Reading the interface of a minibinder against a DUF924 protein

The target is a DUF924 domain-containing protein from Aspergillus, and the sequence used here may cover just one domain. The site is mostly helical, with some loops, and mixes aromatic, aliphatic and charged side chains.

Target sequence: MSNEPKVDLAKFLNPSVPNRVYNFWFQHVENDQNLTLPTQEVFKPWFTKNAGFDLECATQFKPILAAIHQARPELQTQKQVEAQAQQILELVNPGSALDWLGLIILLDQLPRNCYRGEEAALVFSFFDPISRVIALRAFEKKIEYNPEVRYRLALRHWFYLPLMHSENLSHQELMLEKYCEMDGDVHRLLDEQLTDGLGEKELADREILVSNRKAAEAISALNLKFQKEHYDIIAQFGRYPYRNKVLGRITTPDEEKFLQEANISFG

Starting binder, 75 residues: DDDERRRERREVWPLLQGFFLFMLRHFRFDFGDDDDDREAFQFWVRRMLRRVLETFREVMGDDDDDDDDDFEFEL

This is the structural model for those sequences.
């Protein structure tokens, strides 16, 4: 038992944090219509490796992430992961769908900007399990079905990335279900028979999708294909083989073939 | 007719390309940085690019004749 002082998470986590994350993460989006059907420019700031963007993420949010990690229990059992997620939820008390989104991004995405290279093990082993519990809680509450999120493709998919990051097959199955539901919602709005029950925001989303039908169909279909690829890897190996080195896991001969060129047939 | 198809392709392709480059953020993070990891990542990128092309063709209703102009990008 250490006599070192425990971190007081209340000094780092409060109800304003999720909104700060959301405003930071989407600061480049000038027109809300681009959240419904994102353009290439909406995605561009989040592309792979950007040292300037990484520095911004770390400056603003790494102190919060480090405090969460410093407050960790000695053993990281599933029960302890759930207790940590509950503590975070109590401190930040998300009040809107966008607050939930900001909290998920804080725990699922910002660690990927703040902890690269050898530190990636921290993301896979510590932050991802916590983000997944919080995402599952959001699903139980149907947060991503709120009109602020449901038909806005640039917002809703972030709710499901914690499932994609899981090496658990049942999480991958739920992920495919969620992306199928998301695809179904896109096609539902494209169907002219849907007229009742939509509020002003949802009608505006529908108009954008209908005006860009082929683009909406394309990004929704591509989402499903990408998630199917992730599912297939977990179904085959029970894990992501390209994480083995960082996690200190011994790569099997079949995983080595997958990591080389011999796995083309898995399509 | 052919002009309309080319316009639709030019409107849809940049969206798929952008989303693909965005999704690479997640996969690239999982790979390490040594030469073997870079080769594995490049192989996976080519595999995923084929899914982008499949999606584009399926949505556009096209045969394979017109895929040279807008389908390629560099990492």
């Amino acid at each position: 038992m250490s006599n070192e002082p425990k971190v007081d998470l209340a000094k780092f986590l409060n109800p304003s944090v999720p909104n700060r994350v959301y405003n930071f993460w989407f600061q480049h989006v000038e027109n809300d219509q681009n959240l419904t059907l994102p353009t290439q420019e909406v995605f561009k700031p989040w592309f792979t490796k950007n040292a300037g963007f990484d520095l911004e993420c770390a400056t603003q949010f790494k102190p919060i992430l480090a405090a969460i990690h410093q407050a960790r229990p000695e053993l990281q059992t599933q029960k302890q992961v759930e207790a940590q997620a509950q503590q975070i939820l109590e401190l930040v008390n998300p009040g809107s769908a966008l607050d939930w989104l900001g909290l998920i991004i804080l725990l699922d995405q910002l660690p990927r900007n703040c902890y690269r290279g050898e530190e990636a093990a921290l993301v896979f082993s510590f932050f991802d399990p916590i983000s997944r519990v919080i995402a599952l809680r959001a699903f139980e509450k149907k947060i991503e079905y709120n009109p602020e999120v449901r038909y806005r493709l640039a917002l809703r998919h972030w709710f499901y990335l914690p499932l994609m990051h899981s090496e658990n097959l049942s999480h991958q199955e739920l992920m495919l279900e969620k992306y199928c539901e998301m695809d179904g919602d896109v096609h539902r709005l494209l169907d002219e028979q849907l007229t009742d029950g939509l509020g002003e925001k949802e009608l505006a989303d529908r108009e954008i999708l209908v005006s860009n039908r082929k683009a909406a169909e394309a990004i929704s279909a591509l989402n499903l294909k990408f998630q199917k690829e992730h599912y297939d890897i977990i179904a085959q190996f029970g894990r992501y083989p390209y994480r083995n080195k960082v996690l200190g896991r011994i790569t099997t001969p079949d995983e080595e073939k997958f990591l080389q060129e011999a796995n083309i047939s898995f399509g | 007719d052919d002009d309309e198809r080319r316009r639709e392709r030019r409107e849809v392709w940049p969206l798929l390309q952008g989303f693909f480059l965005f999704m690479l953020r997640h996969f690239r993070f999982d790979f390490g940085d040594d030469d073997d990891d870079r080769e594995a990542f490049q192989f996976w990128v080519r595999r995923m690019l084929r899914r982008v092309l499949e999606t584009f063709r399926e949505v556009m209703g096209d045969d394979d004749d017109d895929d040279d102009d807008d389908f390629e990008f560099e990492l």

The binder meets the site with two helices and the loop between them. Each step edits the best design so far, called the reference, and is compared with it. All structures and binding effects here are computed, not measured.

If the binder undergoes E58K, its complex with the target is predicted to form less readily. Glu58, on the binder's second helix, makes a salt bridge with target Lys225, whereas lysine finds no steady partner. Replacing an opposite charge with a like one probably explains the loss.

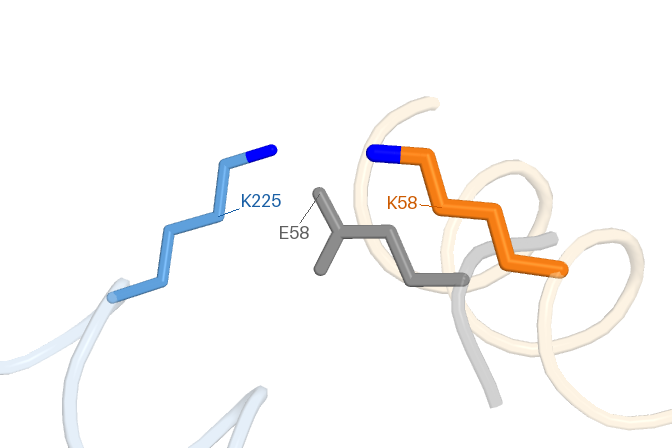
E58K beside target Lys225, with the old side chain gray, the new one orange and target residues blue. The close-ups each come from a single predicted structure, whose polar contacts are dashed; the text goes by what most predictions agree on, which may be fewer bonds.

F22T+D34G+A40N is a predicted loss for binding. Phe22, on the binder's first helix, nestles among target Phe43, Trp46, Phe47, His157 and Trp158; the small threonine reaches only Phe43 and Trp158. In the binder's loop, Gly34 gives up the salt bridge to target Lys245, while binder Asn40 still touches target Leu259. Either the emptier pocket or the missing charge could be responsible.

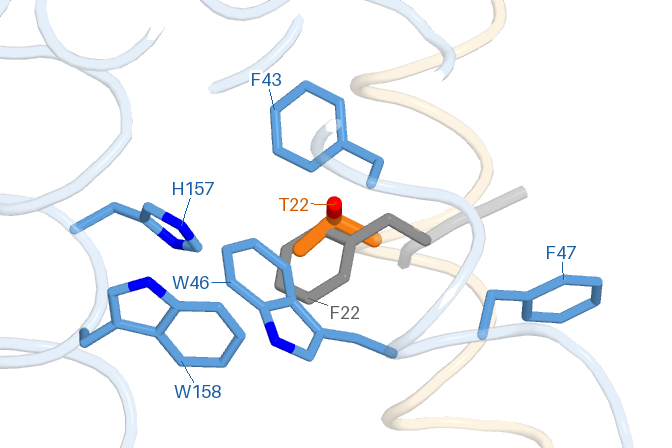
F22T with target Phe43, Trp46, Phe47, His157 and Trp158.

Compared with the reference, the binder carrying W44F shows a predicted gain in affinity. On the second helix, binder Trp44 only grazes target Ile233, but phenylalanine settles against it. The smaller ring seems to fit this nonpolar neighbor better. This design becomes the reference.

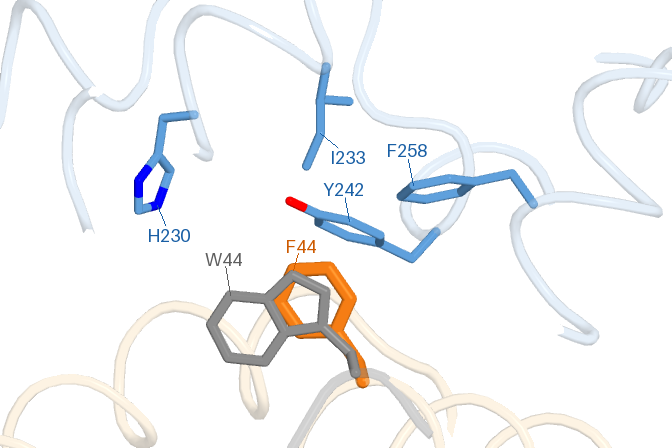
W44F with target His230, Ile233, Tyr242 and Phe258.

For G18A+F19M+H26Q, the computed result is a loss of binding relative to the reference. All three edits lie on the first helix. Binder Ala18 adds packing against target Gln40 and Phe43, and binder Gln26 gains hydrogen bonds to target Gln109 and His165. Binder Met19, however, loses the ring's contacts with target Asn223 and Phe226, which may outweigh those additions.

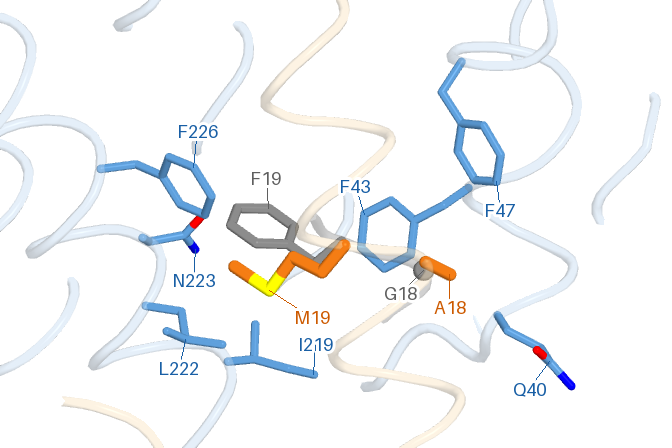
F19M and G18A with target Gln40, Phe43, Ile219, Leu222, Asn223 and Phe226.

The F19Y+F22Y+F31A variant is expected to bind far less tightly than the reference. Binder Tyr19 keeps its packing and hydrogen-bonds to target Asn223. Binder Tyr22 bonds to target His157 but loses Trp46 and Phe47, and Ala31 in the binder's loop hardly reaches target Tyr242. The new hydrogen bonds apparently cannot pay for lost aromatic packing and the cost of burying hydroxyls.

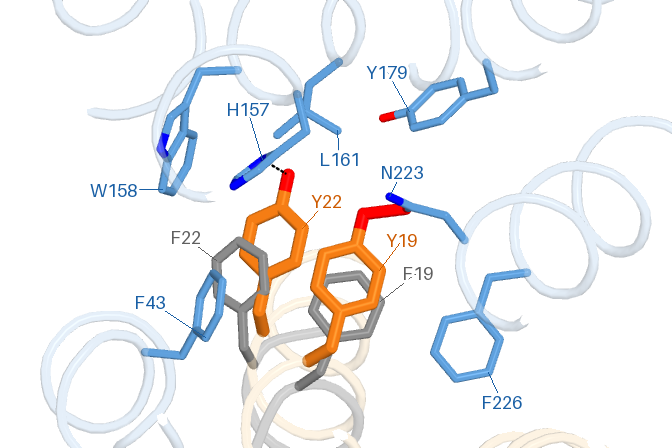
F19Y and F22Y with target Phe43, His157, Trp158, Asn223 and Phe226.

With P14F+F19W+R25Q, the complex is predicted to form about as readily as before. Binder position 14 stays at the fringe of target Gln40. Binder Trp19 trades target Leu222 and Phe226 for Pro38, Leu153 and a hydrogen bond to Asn223. Binder Gln25 loses arginine's hydrogen bonds to target Trp46, Gln109 and Asn113, but also escapes the like charge of Arg116. These effects may cancel, and the reference stays.

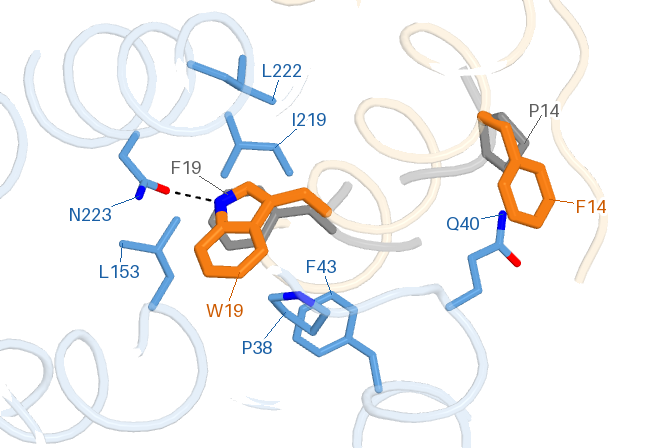
F19W and P14F with target Pro38, Gln40, Phe43, Leu153, Ile219 and Asn223.

L16W+L21K+R28K is roughly binding-neutral in the prediction and is not kept. Along the first helix, binder Trp16 retains target Ala218 and Leu222 but loses Ile219. Binder Lys21 still lies against target Phe47, presumably through its hydrocarbon stem, and binder Lys28 has little contact with target Lys49, whose charge sits close to the original arginine.

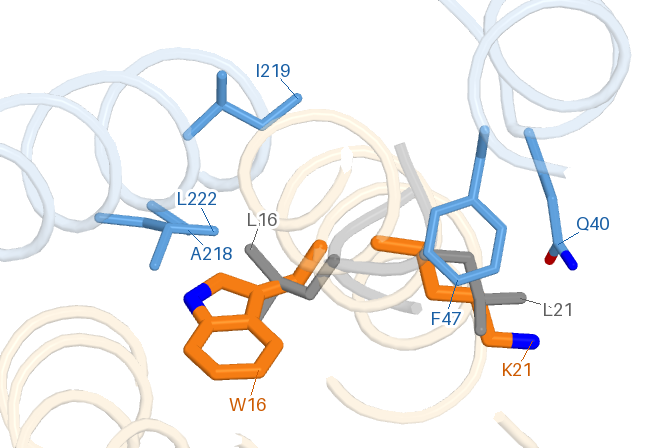
L16W and L21K with target Gln40, Phe47, Ala218, Ile219 and Leu222.

Against the reference, the binder carrying F27L+D37S+R46Y shows a large predicted loss of affinity. Binder Phe27, late in the first helix, rests on target His230; leucine loses this and merely brushes Tyr242. On the binder's second helix, Ser37 drops the salt bridge to target Lys245, and Tyr46 adds only a faint touch on target Phe266. Little replaces what is removed.

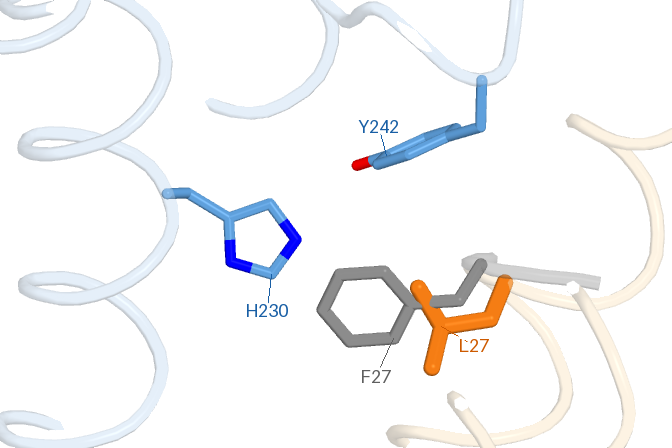
F27L with target His230 and Tyr242.

For F27M+D37A+E39D, modelled binding falls far below the reference. Binder Met27 preserves the contact with target His230, and binder Asp39 scarcely meets target Asn263. Binder Ala37, like serine, cannot pair with target Lys245. The shared loss suggests that Asp37 matters, although both steps also change position 27.

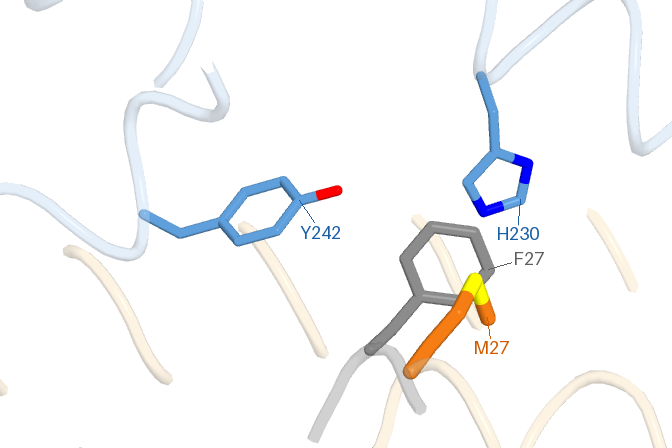
F27M with target His230 and Tyr242.

The F22W+F27L+F44Y variant should, by prediction, bind much less tightly than the reference. Binder Trp22 loses target Trp46 and Phe47, just as threonine and tyrosine do, suggesting a pocket suited to phenylalanine's shape. Binder Leu27 again makes only glancing contact, while binder Tyr44 keeps target Ile233 and adds Tyr242. The blame cannot be assigned to one edit.

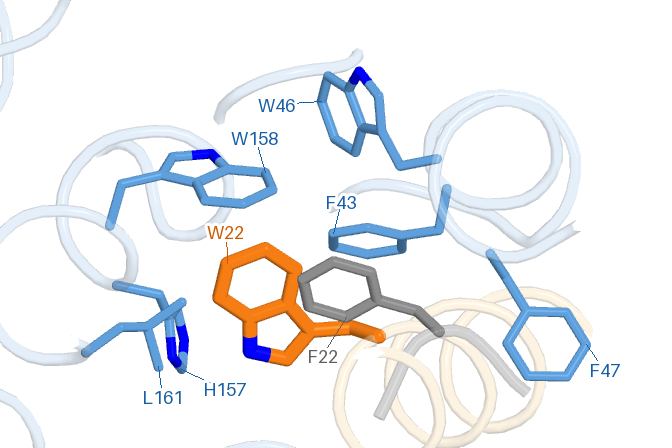
F22W with target Phe43, Trp46, Phe47, His157, Trp158 and Leu161.

If the binder undergoes A40Q, the complex is expected to form about as readily. The longer side chain on the binder's second helix turns a light touch on target Leu259 into packing, but an extra contact need not bring an advantage. The reference is unchanged.

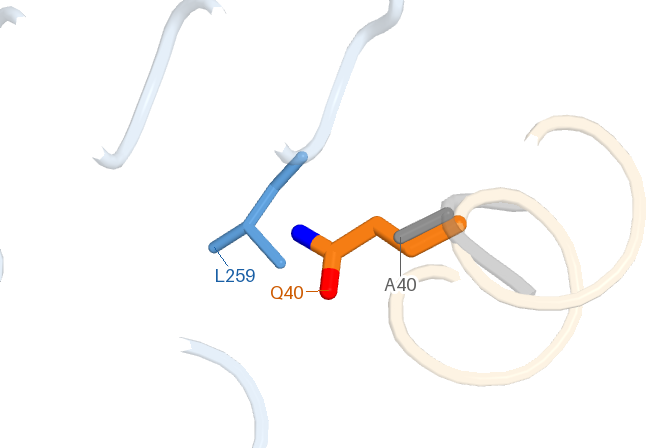
A40Q with target Leu259.

L21A+M23E+D36N is a computed loss for binding. Binder Ala21 still meets target Phe47, and binder Asn36 gives up only a marginal contact with target Lys245. Binder Glu23 keeps target Phe226 and hydrogen-bonds to His230, but puts a charge beside an aromatic surface, where shedding water may be costly. The binder's Phe19 and Phe22 also lose some packing.

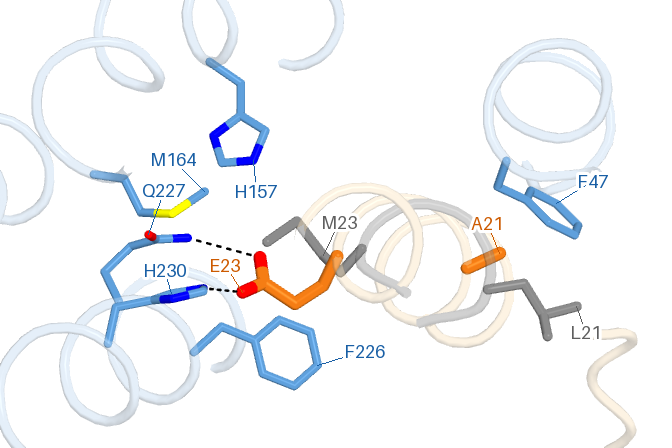
M23E and L21A with target Phe47, Met164, Phe226 and His230.

Relative to the reference, the binder carrying P14E+M23T+H26Q shows a predicted gain in affinity. Binder Glu14 remains peripheral, and the uncharged Thr23 keeps methionine's contact with target Phe226. Where binder His26 only packs against target Met164, glutamine also reaches Leu161 and hydrogen-bonds to Gln109 and His165. Those bonds plausibly help, but H26Q also appears in an earlier losing combination, so it cannot take the credit alone. All three edits are carried forward.

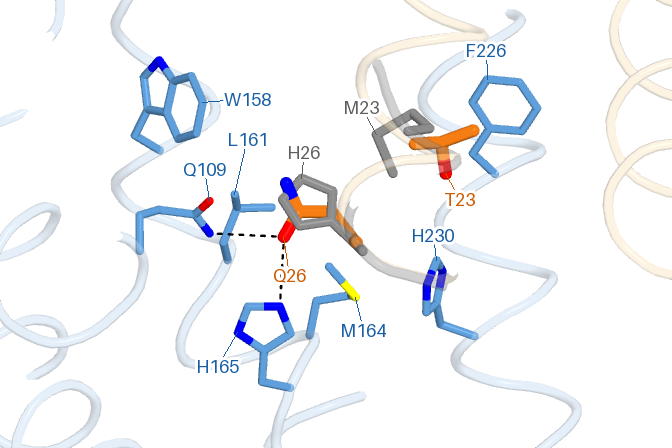
H26Q and M23T with target Gln109, Leu161, Met164, His165 and Phe226.

For L16I+D30I+F43V, the computed result is a large loss of binding. Binder Ile16 keeps target Ala218 but loses Ile219 and Leu222. At the end of the binder's first helix, Ile30 loses aspartate's salt bridge to target Arg243 and its packing on Phe124. On the binder's second helix, Val43 lets go of target Gln260 and Ala262, and binder Gln26 loses its hydrogen bonds too. The broken charge pair is a plausible cause among several.

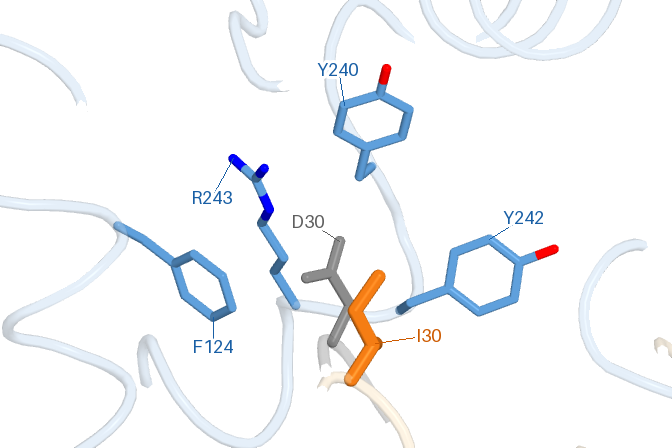
D30I with target Phe124, Tyr240, Tyr242 and Arg243.

The L21V+F27Q+F43V variant is predicted to bind more tightly than the reference. Binder Val21 keeps target Phe47 while releasing Gln40 and Lys44. Binder Gln27 hydrogen-bonds to target His230 and Tyr242, which phenylalanine, leucine and methionine side chains cannot do, so an amide may suit these polar rings. Binder Val43 now lies along the target from Leu259 to Ala262, so valine here is not necessarily a liability. All three edits are kept.

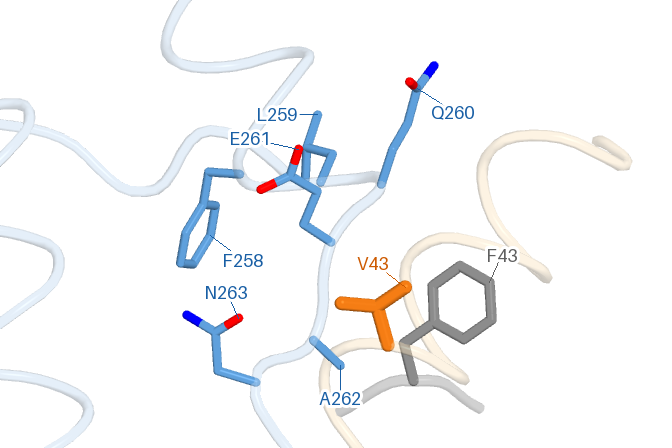
F43V with target Phe258, Leu259, Gln260, Glu261, Ala262 and Asn263.

This last reference is the best design overall. It combines W44F, P14E+M23T+H26Q and L21V+F27Q+F43V, and is predicted to bind far better than the start, with a confidently modelled interface.

Final binder: DDDERRRERREVWELLQGFFVFTLRQQRFDFGDDDDDREAFQVFVRRMLRRVLETFREVMGDDDDDDDDDFEFEL

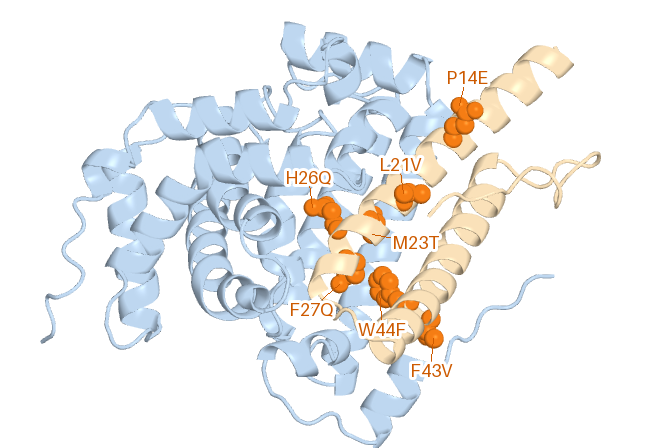
The whole final complex, with the target pale blue, the binder pale orange and side chains that differ from the start as orange spheres.

The predictions favor a nonpolar core on the binder's first helix. This means phenylalanine at 22 for the pocket around target Trp46 and Phe47, a large ring at 19 near target Phe43 and Ile219, and side chains such as Leu15 and Leu16 against target Ile219 and its neighbors. Binder Phe29, never edited, packs around target Tyr115 and Phe124. Beside this core, the favored combinations put glutamines at binder 26 and 27, bonding to target Gln109, His230 and Tyr242, with threonine at 23 and valine at 21 and 43. Phenylalanine is preferred to tryptophan at binder 44, although it makes no steady target contact in the final model.

The predictions also favor acids facing the target's positive charges: binder Asp30 for Arg243, Asp34 and Asp37 for Lys245, and Glu58 for Lys225, with only the last tested alone. They argue against removing or reversing these charges, reshaping binder Phe22, or giving up aromatic packing just to add a hydrogen bond.